Engineer: The target is the peptide synthetase Nrp from Nonomuraea, possibly just one domain of it: MKAEYEKEADRTAALVEIWREVLSPQDLDENSDLFEAGGTSMQVLEIVGRVSEVMDVDVRLRQIFEHTTPKSLSVFLGASQLKSRR

The starting design is an 86-residue minibinder: SEIIDRYEYERDNTRYIITEERDGNNQTLTIEVFTDGRPVPKTEATVTVGGETFTFPVDEDGDIVYDRAEMRRFMRRFREVRRALQ

Structure prediction before any mutation:
């Protein structure tokens, strides 16, 4: 994961921007569920690609379905990276 | 195993079925992609957007494992098609 996304607040803000870019111009925030915002399976696949590219992490489609808000995905990504950093 | 949730997405001749199942203490997310009413081979999944076909490897667990270059082309094409429909 790129160093600029090590801090949870920065990571969460970037994920909110990805949600807004993919799902449509809505007033989305860190607690906005991608399916409640009208996300389709194709848009979910686009989110997988965007997150992986922007943050240089290996995200699977399954993990997006398990962490459907910017906040919850941010927490998950942070926990996944701690084992590789001290 | 028990089906807990199922999402279906279909546009043109591509159908994407995402199924969550419970198998004992484990939950499994299975993704099936159909093109022209036929299931995609287990070694790869194919998605067609705007007349372009994108291919993603499918691992032995049935998870879509994306190539970043292919994902980037998919995301660009998907945005073009959505923008043209507005």
């Amino acid at each position: 994961m790129k160093a600029e996304y090590e801090k949870e607040a920065d990571r969460t803000a970037a994920l909110v921007e990805i949600w807004r870019e993919v799902l449509s111009p809505q007033d989305l925030d860190e607690n906005s569920d991608l399916f409640e915002a009208g996300g389709t399976s194709m848009q979910v696949l686009e989110i997988v690609g965007r997150v992986s590219e922007v943050m240089d992490v290996d995200v699977r489609l399954r993990q997006i379905f398990e962490h459907t808000t910017p906040k919850s995905l941010s927490v998950f990504l942070g926990a996944s990276q701690l084992k590789s950093r001290r | 195993s028990e089906i807990i949730d199922r999402y279906e997405y279909e546009r043109d001749n591509t159908r994407y079925i995402i199924t969550e199942e419970r198998d004992g203490n484990n939950q499994t997310l299975t993704i099936e992609v159909f093109t022209d009413g036929r299931p995609v081979p287990k070694t790869e999944a194919t998605v067609t957007v705007g007349g372009e076909t994108f291919t993603f490897p499918v691992d032995e667990d049935g998870d879509i494992v994306y190539d970043r270059a292919e994902m980037r082309r998919f995301m660009r094409r998907f945005r073009e098609v959505r923008r043209a429909l507005q």

How does it sit on the target?

Analyst: It has no placement we can trust. Every structure and outcome here is a computational prediction, and none comes from an assay.

Engineer: What is your verdict on the binder change Y66->R: a help, a hindrance, or neither?

Analyst: Neither, by the prediction. With tyrosine or arginine at this loop position, the pose stays too uncertain to assign contacts. The start remains the baseline.

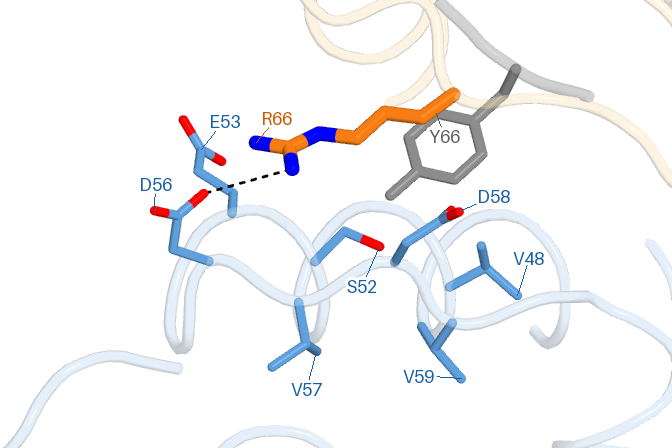
Close-up of Y66->R, with the old side chain gray, the new one orange, and target residues including V48, S52 and D58 blue. The close-ups each come from a single predicted structure, whose polar contacts are dashed; the description keeps to bonds found in a majority of the models.

Engineer: Which way does affinity move with Y7->H + Y16->R + D61->E?

Analyst: Sharply upward in the prediction, and a defined pose emerges. All three are in binder loops. H7 rests against the target's F35 and F65 and hydrogen-bonds to its S41. E61 forms a salt bridge with target R62, while R16 lies near that same positive charge, which is normally unfavorable. No single change can take the credit, and all three enter the new baseline.

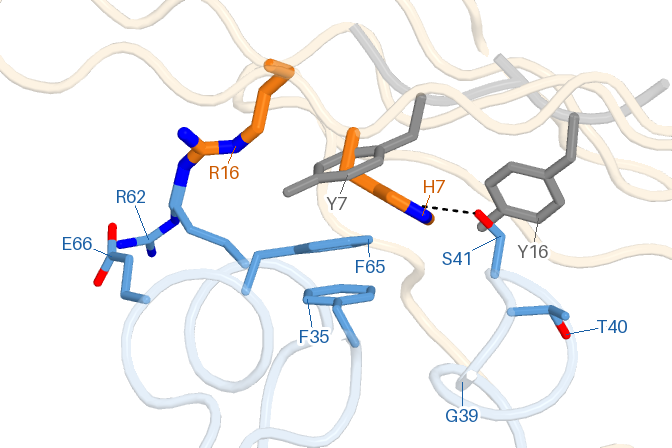
Close-up of Y7->H + Y16->R, with target residues including F35, S41, R62 and F65.

Engineer: V65->G: good idea or bad idea for binding?

Analyst: Bad idea; predicted binding drops. The loop valine makes no lasting contact, and glycine only grazes target R60. Nearby, binder D63 stops resting against R60, and binder R68 loses its hydrogen bond to the backbone of target S52. Glycine's flexibility may loosen this stretch.

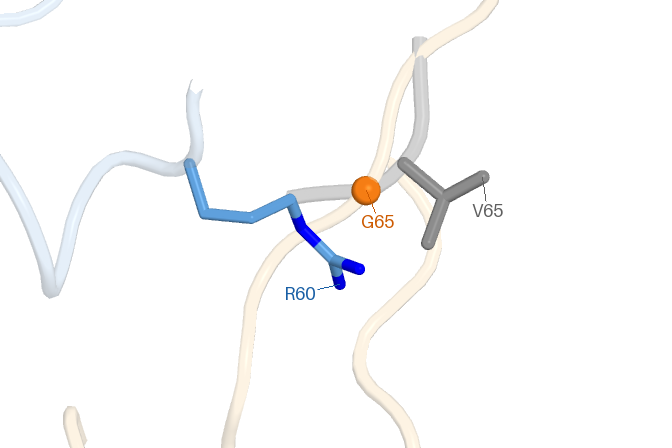
Close-up of V65->G, with target R60.

Engineer: Evaluate the effect of T19->I on affinity.

Analyst: Computed affinity falls steeply. The loop threonine has no regular partner, whereas isoleucine meets target S41. Binder I17 also reaches target F65, and binder R16 moves off target R62. Those contacts don't explain the fall, though the loop may depend on threonine's hydroxyl.

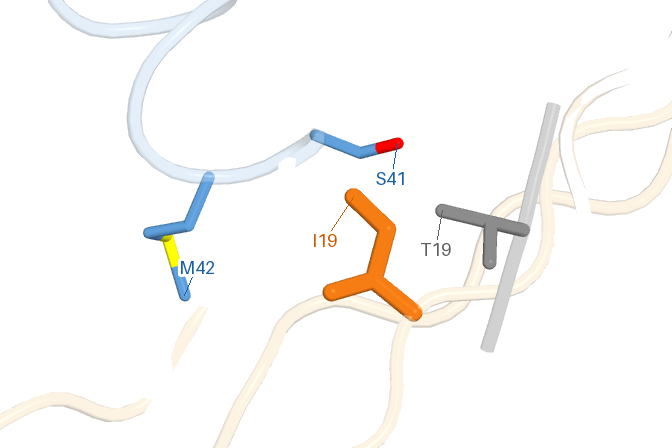
Close-up of T19->I, with target S41 and M42.

Engineer: Does R16->K + E21->Y + V65->L undermine what the baseline does well?

Analyst: Yes, predicted binding weakens. Among these loop positions, Y21 gains a contact with target M42, K16 leaves target R62, and L65 stays as unengaged as valine. Binder R15 now crowds the similarly charged R62, and binder H7 loses target F35. Those shifts may contribute, but the changes can't be judged separately.

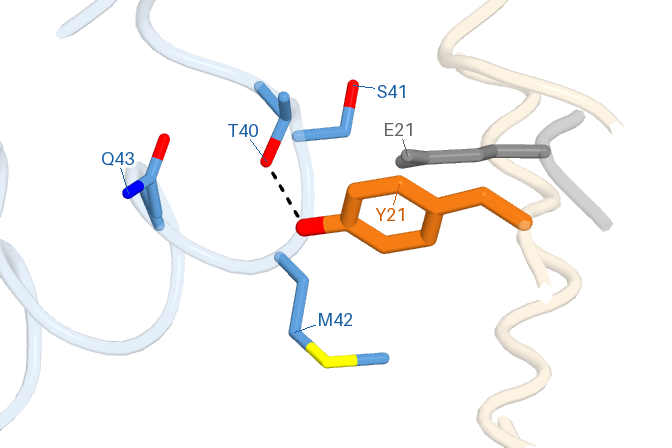
Close-up of E21->Y, with target T40, S41, M42 and Q43.

Engineer: Does R16->I + T19->V + V47->I reduce affinity?

Analyst: Yes, predicted affinity falls a long way, and the pose shifts. In the binder's first strand, V47 lies against target M42, but I47 only brushes target L45. Neither I16 nor V19 holds a contact. Binder D5 loses its hydrogen bond to target S41, and H7 leaves the target's F35 and F65. Both designs with a hydrophobic residue at 19 fare poorly, though this one doesn't isolate it.

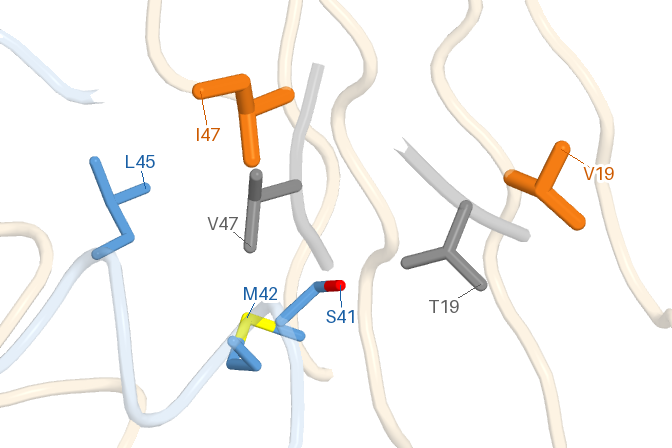
Close-up of V47->I + T19->V, with target S41, M42 and L45.

Engineer: Is F74->V a help, a hindrance, or neither?

Analyst: A predicted hindrance. From the binder's first helix, F74 covers the target's M42, L45 and E46, while valine just skims L45. Binder F78 also loses target Q43. Binder V47 picks up L45, but this largely hydrophobic patch seems to need the larger side chain.

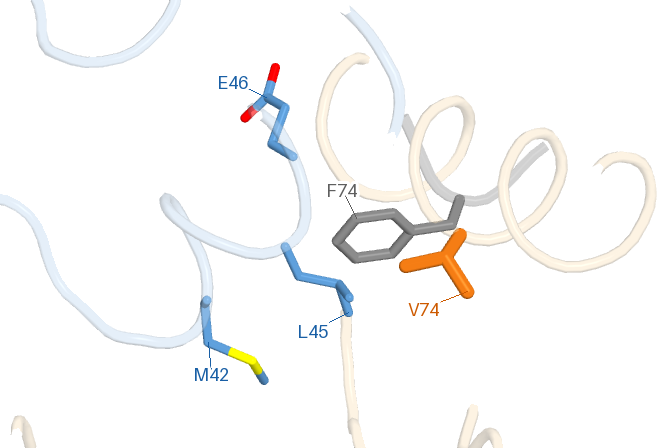
Close-up of F74->V, with target M42, L45 and E46.

Engineer: Where does R68->N take the affinity?

Analyst: Downward, as modelled. R68, on the same helix, forms salt bridges with the target's D56 and D58 and hydrogen-bonds to the backbone of its S52 and V57. Asparagine keeps none of this, probably because it is too short and lacks the charge to pair with that acidic loop.

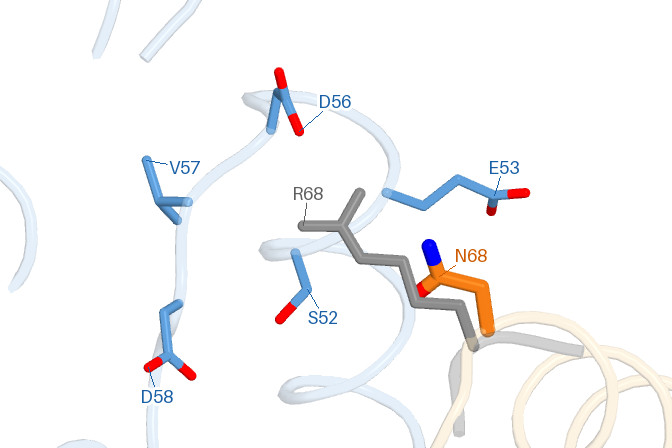
Close-up of R68->N, with target S52, D56, V57 and D58.

Engineer: Is R79->Q a good or bad idea?

Analyst: Neither, really; expected binding holds steady. This helix arginine pairs with target E21 but also sits near the positive target R50. Glutamine gives up both the attraction and the repulsion, which may cancel. New contacts, including a salt bridge from binder R11 to target E66, could also compensate. The baseline keeps R79.

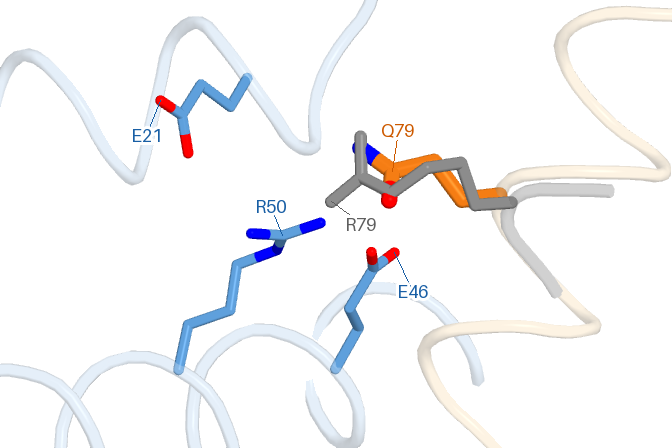
Close-up of R79->Q, with target E21, E46 and R50.

Engineer: How do you assess H7->V?

Analyst: Predicted affinity decreases greatly. Valine keeps neither histidine's contact with the target's F35 and F65 nor its hydrogen bond to S41. Binder E61's salt bridge to target R62 goes too. A flat ring that can also hydrogen-bond appears to suit this aromatic, partly polar spot.

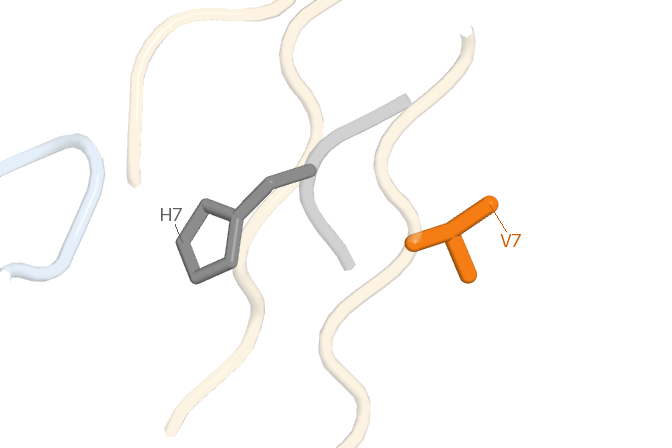
Close-up of H7->V, with the earlier binder overlaid on the new pose and no target residue near enough to draw.

Engineer: Does E61->D + R72->S + R82->M undercut the baseline?

Analyst: It does, according to the prediction. The shorter D61 pairs with target R60 instead of R62. On the helix, S72 only grazes target E53, where arginine makes a salt bridge, and M82 loses the bridge to target E46. Binder H7 also slips off target F65. The lost charge pairs are plausible causes, but their shares are unclear.

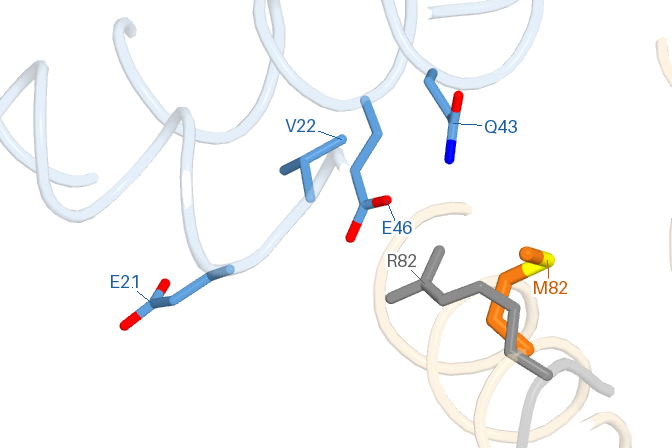
Close-up of R82->M, with target E21, V22, Q43 and E46.

Engineer: Does R82->M alone lower affinity?

Analyst: Yes, computed affinity declines. Neutral methionine can't replace the salt bridge to target E46 and finds no other partner. Binder R68 also loses its hydrogen bond to the backbone of target S52. This change could therefore account for at least part of the previous design's drop.

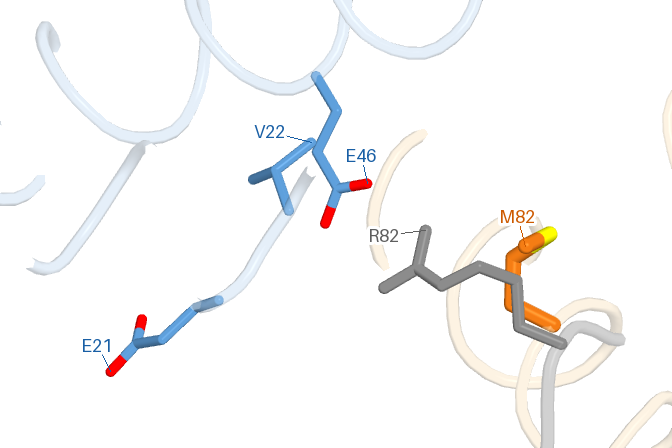
Close-up of R82->M, with target E21, V22 and E46.

Engineer: What is your verdict on Q27->Y?

Analyst: A predicted help. The loop glutamine hardly reaches target M42, whereas tyrosine settles against it, and aromatic rings generally pair well with methionine. Binder D63 gains a hydrogen bond to the backbone of target L61, and binder I64 meets target L45, although F78 loses target Q43. This design becomes the baseline.

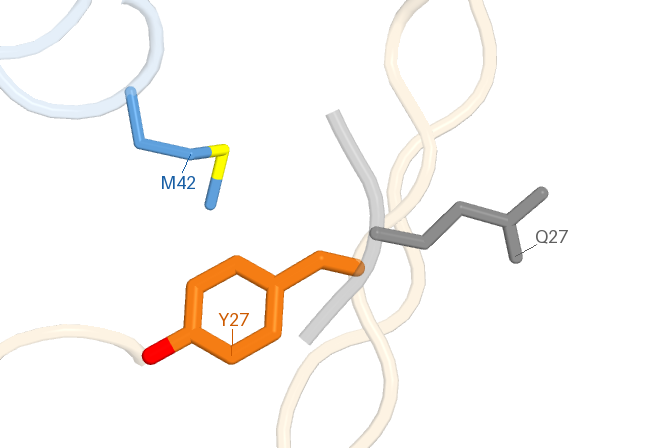
Close-up of Q27->Y, with target M42.

Engineer: In which direction does M75->V move affinity?

Analyst: Upward, as computed. Both side chains lie against the target's E46, G49 and R50, so the direct contacts don't explain it. Compact valine may let the binder's helix seat better: F78 regains target Q43 and R79 rests against target E21, though Y66 loses a hydrogen bond to target S52. V75 joins the baseline.

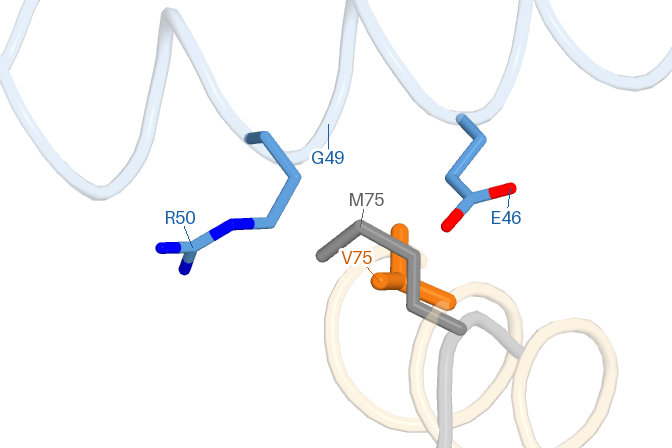
Close-up of M75->V, with target E46, G49 and R50.

Engineer: Y9->M + I64->V + V75->L: good or bad for binding?

Analyst: Bad; modelled binding drops. In the loops, Y9 spans the target's R62, F65 and E66 and hydrogen-bonds to E66, but methionine keeps only F65. I64 touches the target's L45 and L61, and valine only L61. L75 has the same partners as V75, while binder R79 no longer lies against target E21. Thinner loop contacts may be responsible, but no change is isolated.

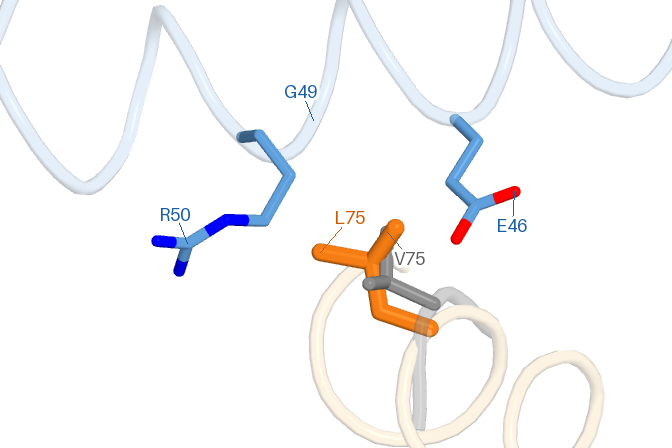
Close-up of V75->L, with target E46, G49 and R50.

Engineer: Evaluate what I4->V does to affinity.

Analyst: There is no discernible effect on predicted affinity. Neither residue at this loop position engages the target consistently, so one carbon fewer probably matters little. Binder Y9 adds a hydrogen bond to the backbone of target R62, to no clear benefit. I4 stays.

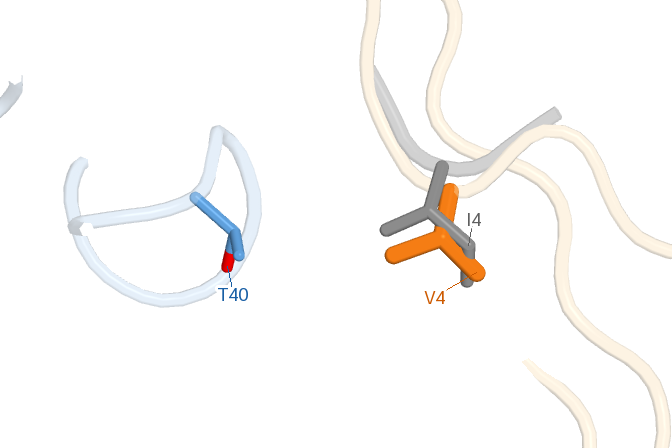
Close-up of I4->V, with target T40.

Engineer: Does R11->F undermine the baseline?

Analyst: No, it keeps pace in the prediction. The loop arginine has no dependable contact, and phenylalanine merely brushes target E66. Binder Y66 regains its hydrogen bond to target S52, while I64 loses target L61 and R79 loosens against target E21. These may balance out, and R11 stays.

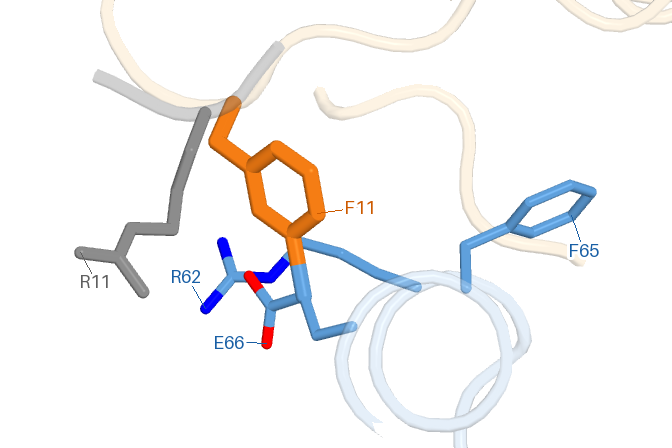
Close-up of R11->F, with target R62, F65 and E66.

Engineer: Does F78->M reduce affinity?

Analyst: Yes, predicted affinity goes down. From the helix, F78 covers the target's M42, Q43 and E46, and methionine misses Q43. A broad, rigid ring probably fills this surface better than a flexible chain.

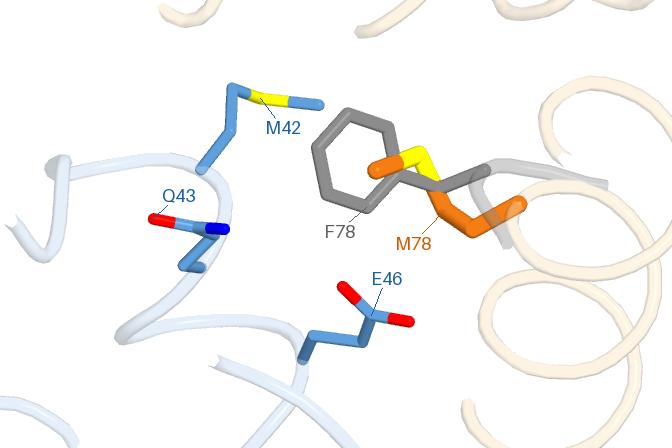
Close-up of F78->M, with target M42, Q43 and E46.

Engineer: Which design is best overall?

Analyst: The one carrying Y7->H + Y16->R + Q27->Y + D61->E + M75->V. It has a confidently modelled interface and is predicted to bind far better than the start.

Its sequence is: SEIIDRHEYERDNTRRIITEERDGNNYTLTIEVFTDGRPVPKTEATVTVGGETFTFPVDEEGDIVYDRAEMRRFVRRFREVRRALQ

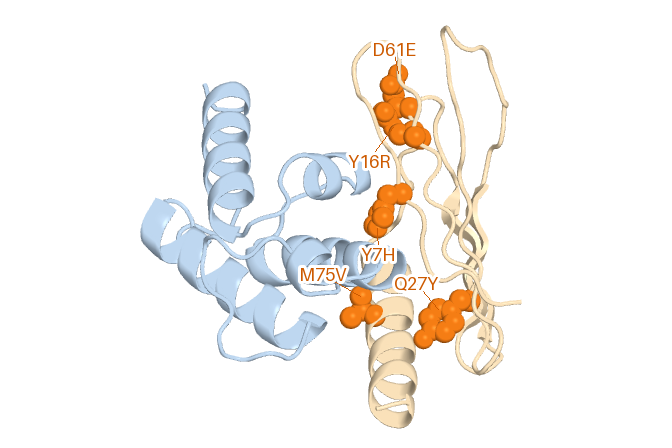
The whole final complex, with the target pale blue, the binder pale orange, and side chains that differ from the start as orange spheres.

Engineer: So what does this target want from a binder?

Analyst: The predictions favor hydrophobic cover around the target's M42 and L45, with aromatic rings at binder positions 27, 74 and 78, supported by I64 and M71. Beside target G49, they prefer valine to methionine at binder 75. At the target's F35 and F65, they favor binder H7, with Y9 alongside.

They also favor complementary charges. Binder R68 meets the target's D56 and D58, R82 meets E46, and R72 meets E53. Binder D59, E61 and D63 face the target's R60 and R62. Of these, only R68 and R82 are supported by single changes.

The predictions argue against shrinking the rings at binder 74 and 78, neutralizing 68 or 82, and placing valine at 7, a hydrophobic residue at 19 or glycine at 65. The last two show that positions with little direct contact can still matter. Binder positions 4, 11 and 79 appear to tolerate the changes tried there.